Side-chain substitutions in a nanobody designed against a TIGR02450 family Trp-rich protein

The target was a TIGR02450 family Trp-rich protein from Betaproteobacteria: MNPLNPKKLLLTKWTAVTPVAKQKHFLVSRVVQPDLPTDPIELVELEAVFSKATQIMPWRDLQDEGVWKQGWV

The starting binder was a 124-residue nanobody: DVQLVESGGGLVQAGGSLRLSCAASGFSLDEYFVYWGRQAPGKGREWVSGIQKNTTTTAYASSVKGRFTISRDNAKNTLYLQMNNLKPEDTALYYCARVGDTIEGGSTVLYAHWGQGTQVTVSS

Here is the predicted structure of the unmutated complex.
């Protein structure tokens, strides 16, 4: 499990362990702000480097080392 | 105005089923990432399930996979959560939400907009 701080995820680089549709390298392009500023961050926007396609996911999904590795490897 | 109104909550016995609805107004559901979250008494918020914009791609929290199904009816502009095999630990306030862009100080920012929620109580 990757130890992560969601307040520091912006612009971090990620690699899908099992690429889908040739999309292997990703960037946290934005952090979703919660409805109230005191609520915890739950979601990030991930951008595929190759296609520029974006998706929204829980930041905790990045902690799964079976799916994601830190950096572009 | 963006509005999300949840319904379908209630009291149900463990093992039972409920279907939650989220009626959206002021925007089209298929153009935004939309999701269900929940908050149990005395606990933090938990993301439950979401659908990516302009797709049928869905994702689920591990605690609900195989039991919950998210769906979107674009004609009715309504998001659904079918909950089967309910457990007491599923007891929570369930809310639907949209992730949208807004402009603050000349920059585009992603914000989650939430509904007020509908209570689900699962008795043993």
């Amino acid at each position: 499990m990757n130890p992560l701080n969601p307040k520091k995820l912006l612009l971090t680089k990620w690699t899908a362990v099992t690429p889908v549709a040739k999309q292997k390298h990703f960037l946290v392009s934005r952090v979703v702000q919660p409805d109230l500023p005191t609520d915890p961050i739950e979601l990030v926007e991930l951008e595929a480097v190759f296609s520029k396609a974006t998706q929204i996911m829980p930041w905790r999904d990045l902690q799964d080392e079976g799916v994601w590795k830190q950096g572009w490897v | 105005d963006v509005q999300l109104v949840e319904s379908g909550g209630g009291l149900v016995q463990a093992g039972g089923s409920l279907r939650l609805s989220c009626a959206a107004s002021g925007f089209s559901l298929d153009e935004y990432f939309v999701y269900w979250g929940r908050q149990a008494p005395g606990k933090g918020r938990e993301w439950v399930s979401g659908i990516q914009k302009n797709t049928t791609t869905t994702a689920y929290a591990s605690s609900v996979k195989g039991r919950f199904t998210i769906s979107r009816d674009n004609a009715k502009n309504t998001l659904y959560l079918q909950m089967n095999n309910l457990k007491p630990e599923d007891t929570a306030l369930y809310y639907c939400a949209r992730v949208g862009d807004t402009i603050e100080g000349g920059s585009t920012v992603l914000y989650a907009h939430w509904g007020q929620g509908t209570q689900v109580t699962v008795s043993s």

The site comprised target strand residues R30, V31, L43, E45, T54, Q55, I56 and P58, and loop residues V32 to D35, D39 and E42. Numbering runs sequentially along each chain and follows no antibody scheme. All structures, and every gain or loss of binding, were computed rather than measured.

In the starting model, the binder's CDR3 loop ran along target R30, V32 and Q33, CDR1 rested on target L43 and I56, and CDR2 met target Q55 and I56. The framework reached target D35, D39, L43 and P58. Each variant was built on, and compared with, the best design so far, called the working design.

The first variant combined F33M, Q52D and L110F. Binder F33 had rested on target I56, and Q52 had touched target Q55 and hydrogen-bonded to the I56 backbone. Binder L110 had nestled against target R30, V32 and E45, pairing its backbone with that of Q33. The variant was predicted to bind far less tightly than the working design. No reliable complex emerged, so the added bulk at 110 and the new charge at 52 remained only possible causes.

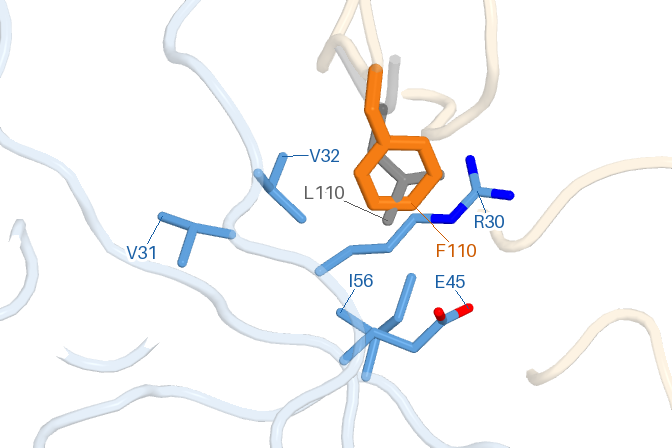
L110F is shown with target R30, V31, V32, E45 and I56, with the old side chain gray, the new one orange and target residues blue. Each close-up shows one of several predicted models, with close polar atoms joined by dashes; the text goes by what most predictions agree on, which may be fewer bonds.

F33M was then made alone, replacing the CDR1 ring that lay on target I56. According to the prediction, the binder was about as good as before at holding the target. Methionine also lay on I56, suggesting that a flexible nonpolar chain could stand in for the ring. The substitution was not retained.

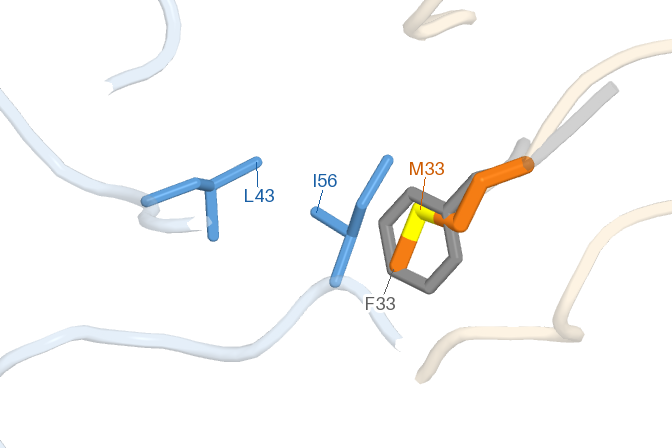
F33M is shown with target L43 and I56.

L110V and A112P changed the CDR3 residues that paired with the backbone of target Q33. The predicted binding outlook was negative. The binder shifted: V110 only grazed target V32 and Q33, P112 made no lasting contact, and the salt bridges to target R30 and D39 disappeared. Valine's shorter reach and proline's lack of an amide hydrogen could each have loosened the loop.

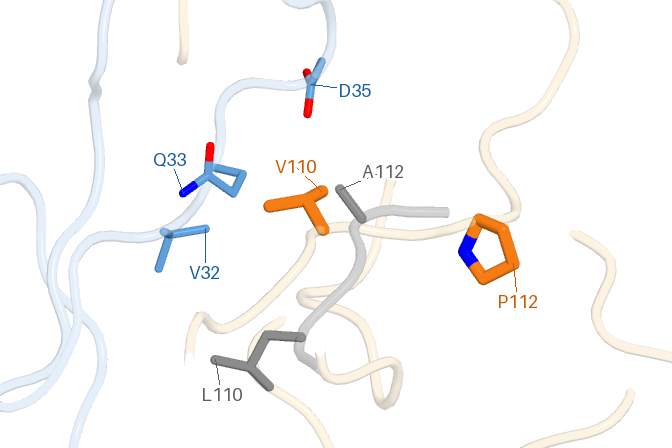
L110V and A112P are shown with target V32, Q33 and D35, with the old binder laid onto the new pose.

D101K, T108A and L110N all lay in CDR3 near target R30, which had formed a salt bridge with D101, brushed T108 and pressed against L110. The variant was expected to bind less tightly. Binder N110 and the G100 backbone hydrogen-bonded to R30, but K101 scarcely reached it, and CDR3 lost its hold on target Q33. Placing lysine near a like-charged arginine plausibly contributed.

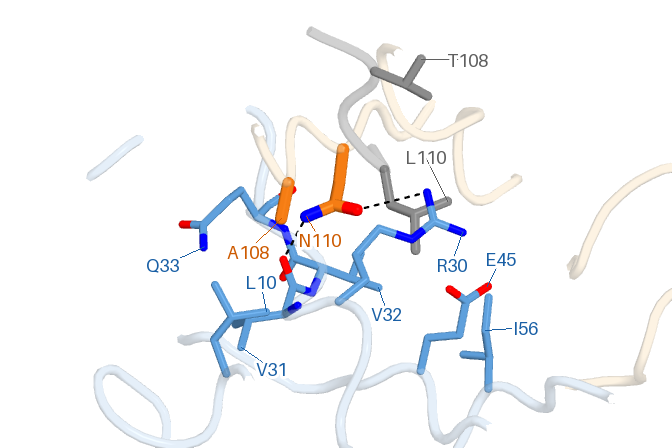
L110N and T108A are shown with target L10, R30, V31, V32, Q33, E45 and I56.

Y35F removed the hydroxyl from a CDR1 ring lying on target L43, while L110I reshaped the side chain against target R30, V32 and E45. The prediction made this binder worse at holding the target. Both residues kept their partners, and I110 added a backbone hydrogen bond to target V31. Binder A112 lost its bond to target Q33, and binder R45 moved from target D39 to D35. These mixed changes gave no clear explanation.

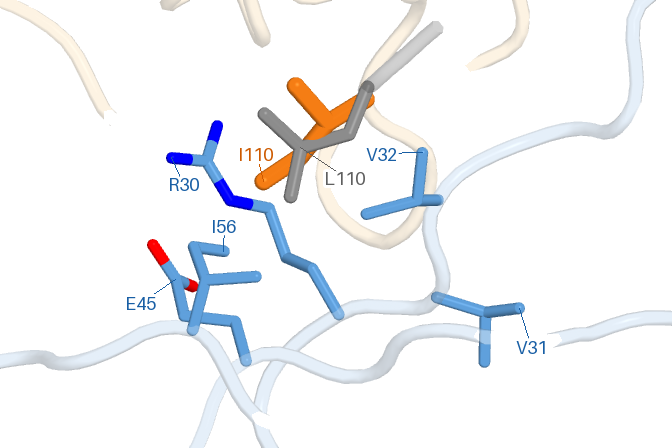
L110I is shown with target R30, V31, V32, E45 and I56.

F33I and Y111L replaced aromatic residues that had touched target I56 and Q33, respectively. The computed outlook for binding was strongly negative. The binder could not be placed with confidence. The branched replacements may have fitted poorly where flat rings had been, but their effects could not be separated.

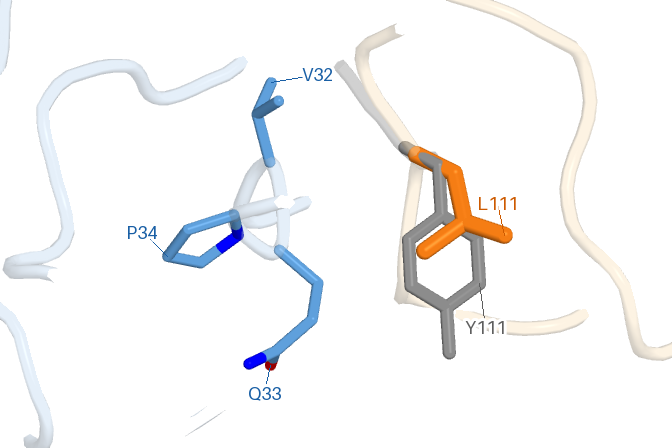
Y111L is shown with target V32, Q33 and P34.

Y35Q and L110I altered the ring on target L43 and the leucine beside target R30, V32 and E45. Weaker binding was predicted. Binder Q35 hardly met L43, while I110 lost target E45 and the backbone pairing with Q33. Reduced nonpolar cover of L43 was a possible cause, although isoleucine at 110 had also appeared in an earlier unfavorable variant.

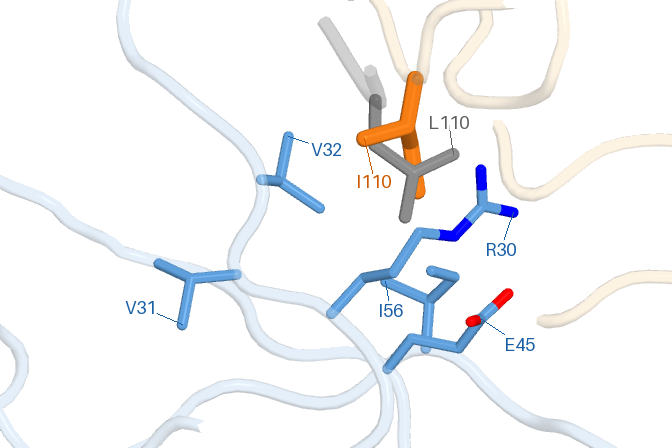
L110I is drawn among target R30, V31, V32, E45 and I56.

D101E lengthened the CDR3 side chain that formed the salt bridge with target R30. According to the prediction, it made the binder better at holding the target. The bridge persisted, while binder Y111 eased away from target Q33 and binder R45 lay less closely on target D39. Glutamate's extra methylene may have let the charges meet with less strain, though no new contact accounted for the gain. This variant became the working design.

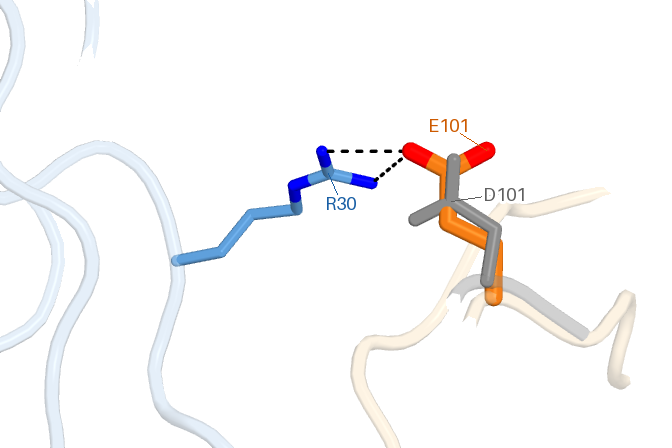
D101E is shown with target R30.

E101A and Y111P replaced that acidic partner of target R30 and a tyrosine now only skimming target V32 and Q33. The predicted outlook was strongly negative, and no dependable binding arrangement was found. Alanine could not form the salt bridge, and proline may have distorted the backbone next to binder L110.

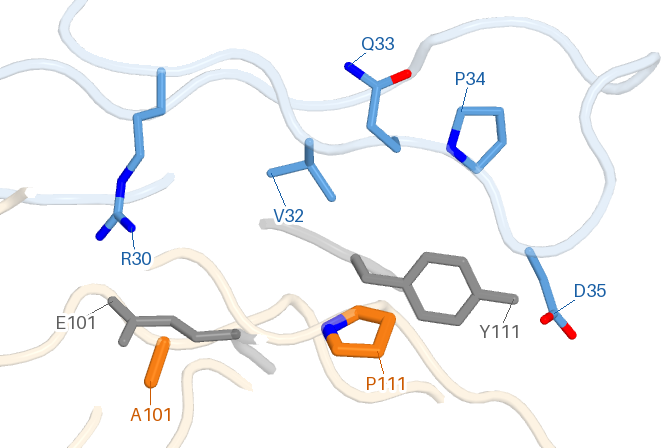
Y111P and E101A are shown with target R30, V32, Q33, P34 and D35, with the variant laid onto the earlier design's pose.

Y35F and Y111T changed the tyrosine on target L43 and the one near target V32 and Q33. The variant was expected to bind about as well as the working design and was not kept. Both replacements preserved those contacts. Elsewhere, gains such as a hydrogen bond from binder K53 to target T54 may have offset losses at target D39 and Q33. The apparent tolerance of Y35F hinted that L110I had been the costlier part of their earlier pairing.

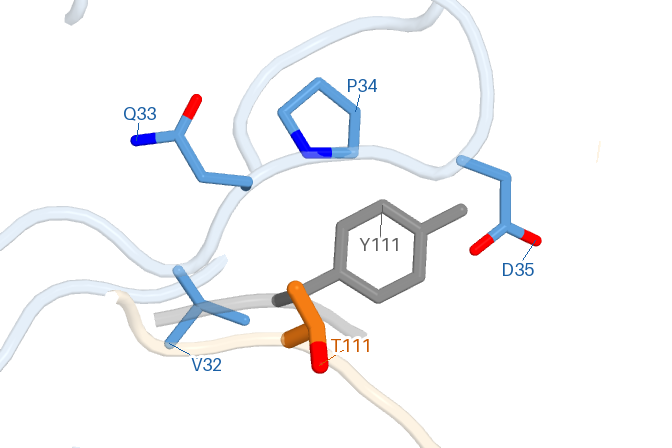
Y111T is shown with target V32, Q33, P34 and D35.

Y35V, V99I and L110M altered the nonpolar center of the interface. Binder Y35 had covered target L43, V99 had touched target V32 and I56, and L110 had met target R30, V32 and E45. The binder was computed to be far worse at holding the target and had no well-defined placement. All the replacements were hydrophobic, which suggested that shape mattered as well as nonpolar character.

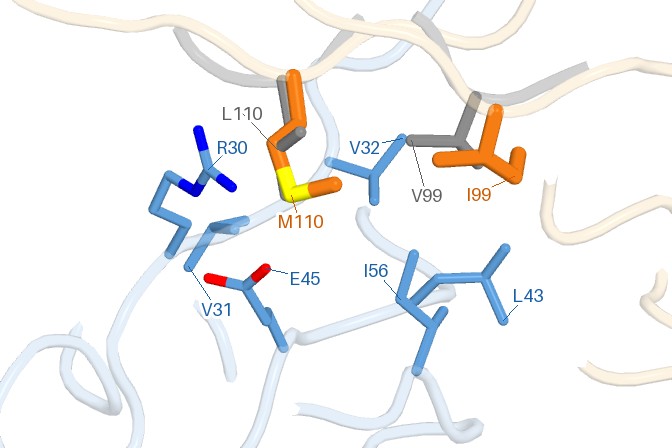
L110M and V99I are shown with target R30, V31, V32, L43, E45 and I56.

Y35N, L110F and Y111F changed the ring on target L43, the leucine against target R30, V32 and E45, and its lightly engaged neighbor. The modelled outlook for binding was much poorer, with no trustworthy complex to inspect. A small polar residue at 35 or a bulky ring at 110 seemed a likelier cause than the missing hydroxyl at 111.

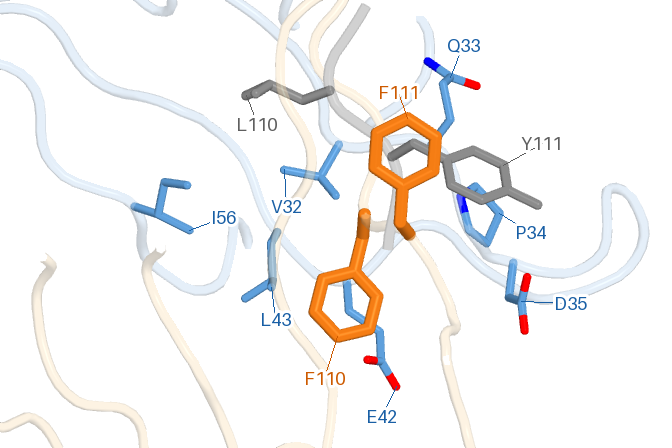
L110F and Y111F are shown with target V32, Q33, P34, D35, E42, L43 and I56, with the variant laid onto the earlier design's pose.

F33I, V99E and A112L came next. Binder F33 had contacted target I56, V99 had contacted target V32 and I56, and A112 had paired with the backbone of target Q33. The variant was predicted to bind far less tightly, and its position on the target was uncertain. Burying a carboxylate among nonpolar residues may have been costly, although F33I had also featured in an earlier large decline.

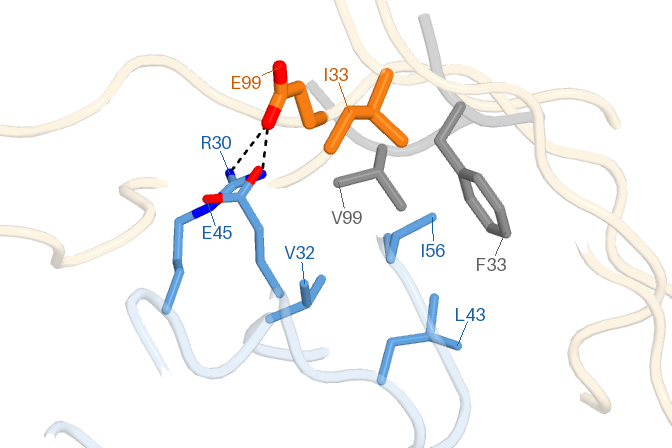
V99E and F33I are shown with target R30, V32, L43, E45 and I56.

F33L and Y111A removed the ring on target I56 and the ring that brushed target V32 and Q33. According to the prediction, the binder became far worse at holding the target. Yet L33 still met I56, and A111 stayed in light contact. Binder W114 left target D39, and binder E101 lay more closely on target R30. These modest changes did not explain so large a decline.

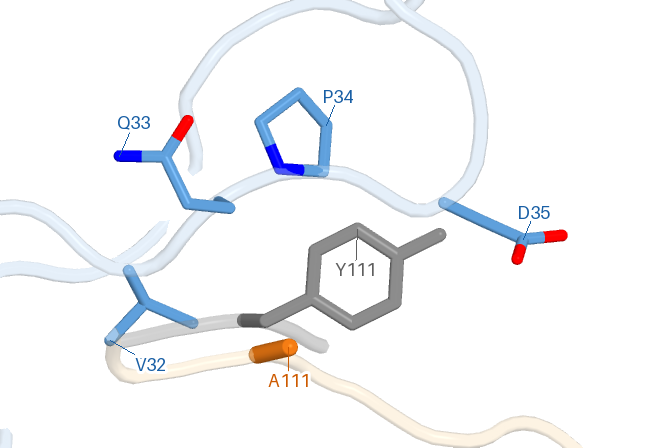
Y111A is shown with target V32, Q33, P34 and D35.

D30Y, F33Y and A112I were combined. In CDR1, binder D30 had made no persistent contact and F33 had lain on target I56, while in CDR3, A112 had bonded to the backbone of target Q33. The predicted binding outlook was positive. Y30 remained free and Y33 stayed on I56. I112 exchanged the backbone bond for contact with target V32, and binder W114 left target D39 and hydrogen-bonded to target D35. Better cover of V32 may have helped, but no substitution was isolated. All three entered the working design.

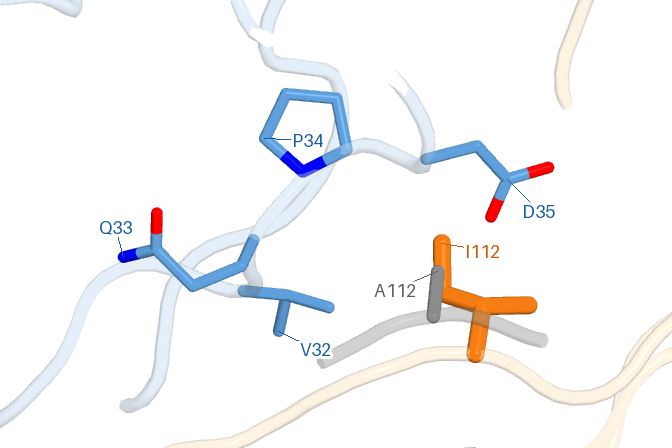
A112I is shown with target V32, Q33, P34 and D35.

Y33H, T108V and L110R replaced the ring on target I56, a threonine then hydrogen-bonded to target R30, and the leucine against target R30, V32 and E45. Far weaker binding was expected, and the model settled on no convincing complex. An arginine at 110 could have been both crowded and repelled by R30, though the other substitutions may have contributed.

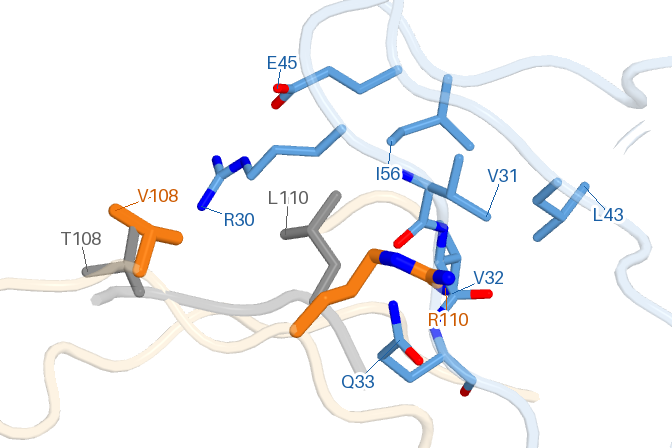
L110R and T108V are shown with target R30, V31, V32, Q33, L43, E45 and I56, with the variant laid onto the earlier design's pose.

Y111R and I112R replaced a tyrosine that grazed target V32 and Q33 and an isoleucine that rested on V32. The prediction made this binder better at holding the target. R111 lay along target Q33 and hydrogen-bonded to the P34 backbone, while R112 kept the V32 contact and formed a salt bridge with target E42. Binder R45 also paired with E42, and binder T108 lost its bond to target R30. Arginine probably suited this acidic edge by offering both a nonpolar stem and a positive tip. Both substitutions were retained.

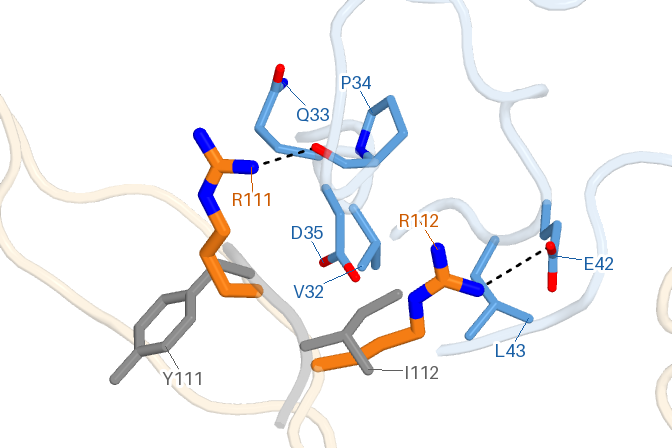
I112R and Y111R are shown with target V32, Q33, P34, D35, E42 and L43.

The best design overall carried D30Y, F33Y, D101E, Y111R and A112R, and was predicted to bind far better than the starting nanobody, with a confidently modelled interface: DVQLVESGGGLVQAGGSLRLSCAASGFSLYEYYVYWGRQAPGKGREWVSGIQKNTTTTAYASSVKGRFTISRDNAKNTLYLQMNNLKPEDTALYYCARVGETIEGGSTVLRRHWGQGTQVTVSS

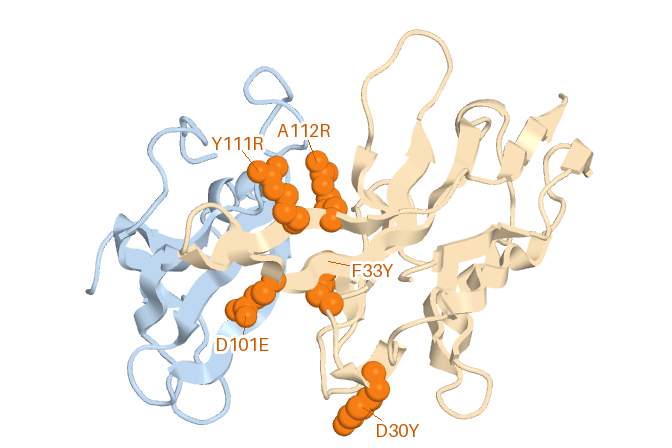
The final complex is shown with the target pale blue, the binder pale orange and the side chains that differ from the start as orange spheres.

Taken together, the predictions favored a CDR3 anchored along target R30 to P34. Binder position 101 called for an acid facing target R30, and glutamate over aspartate was the only gain traced to a single substitution. Leucine was preferred at 110, fitting against target R30, V32 and E45 while pairing with the Q33 backbone. Every variant that replaced it fared worse, although each carried other changes. Valine at 99 covered target V32, and arginines at 111 and 112 were favored as a pair, reaching the target's P34 backbone and E42.

Outside CDR3, the predictions favored tyrosine, phenylalanine or methionine at binder position 33 over target I56, and an aromatic ring at 35 over target L43. Binder Q52 held target Q55 and the I56 backbone, while framework R45, W47 and W114 met target E42, P58 and D35, respectively. On the less direct evidence of combined substitutions, the predictions argued against removing the acid at 101, placing a charge at 99 or 110, introducing proline at 111 or 112, shrinking the side chain at 35 below a full ring, and using isoleucine, leucine or histidine at 33.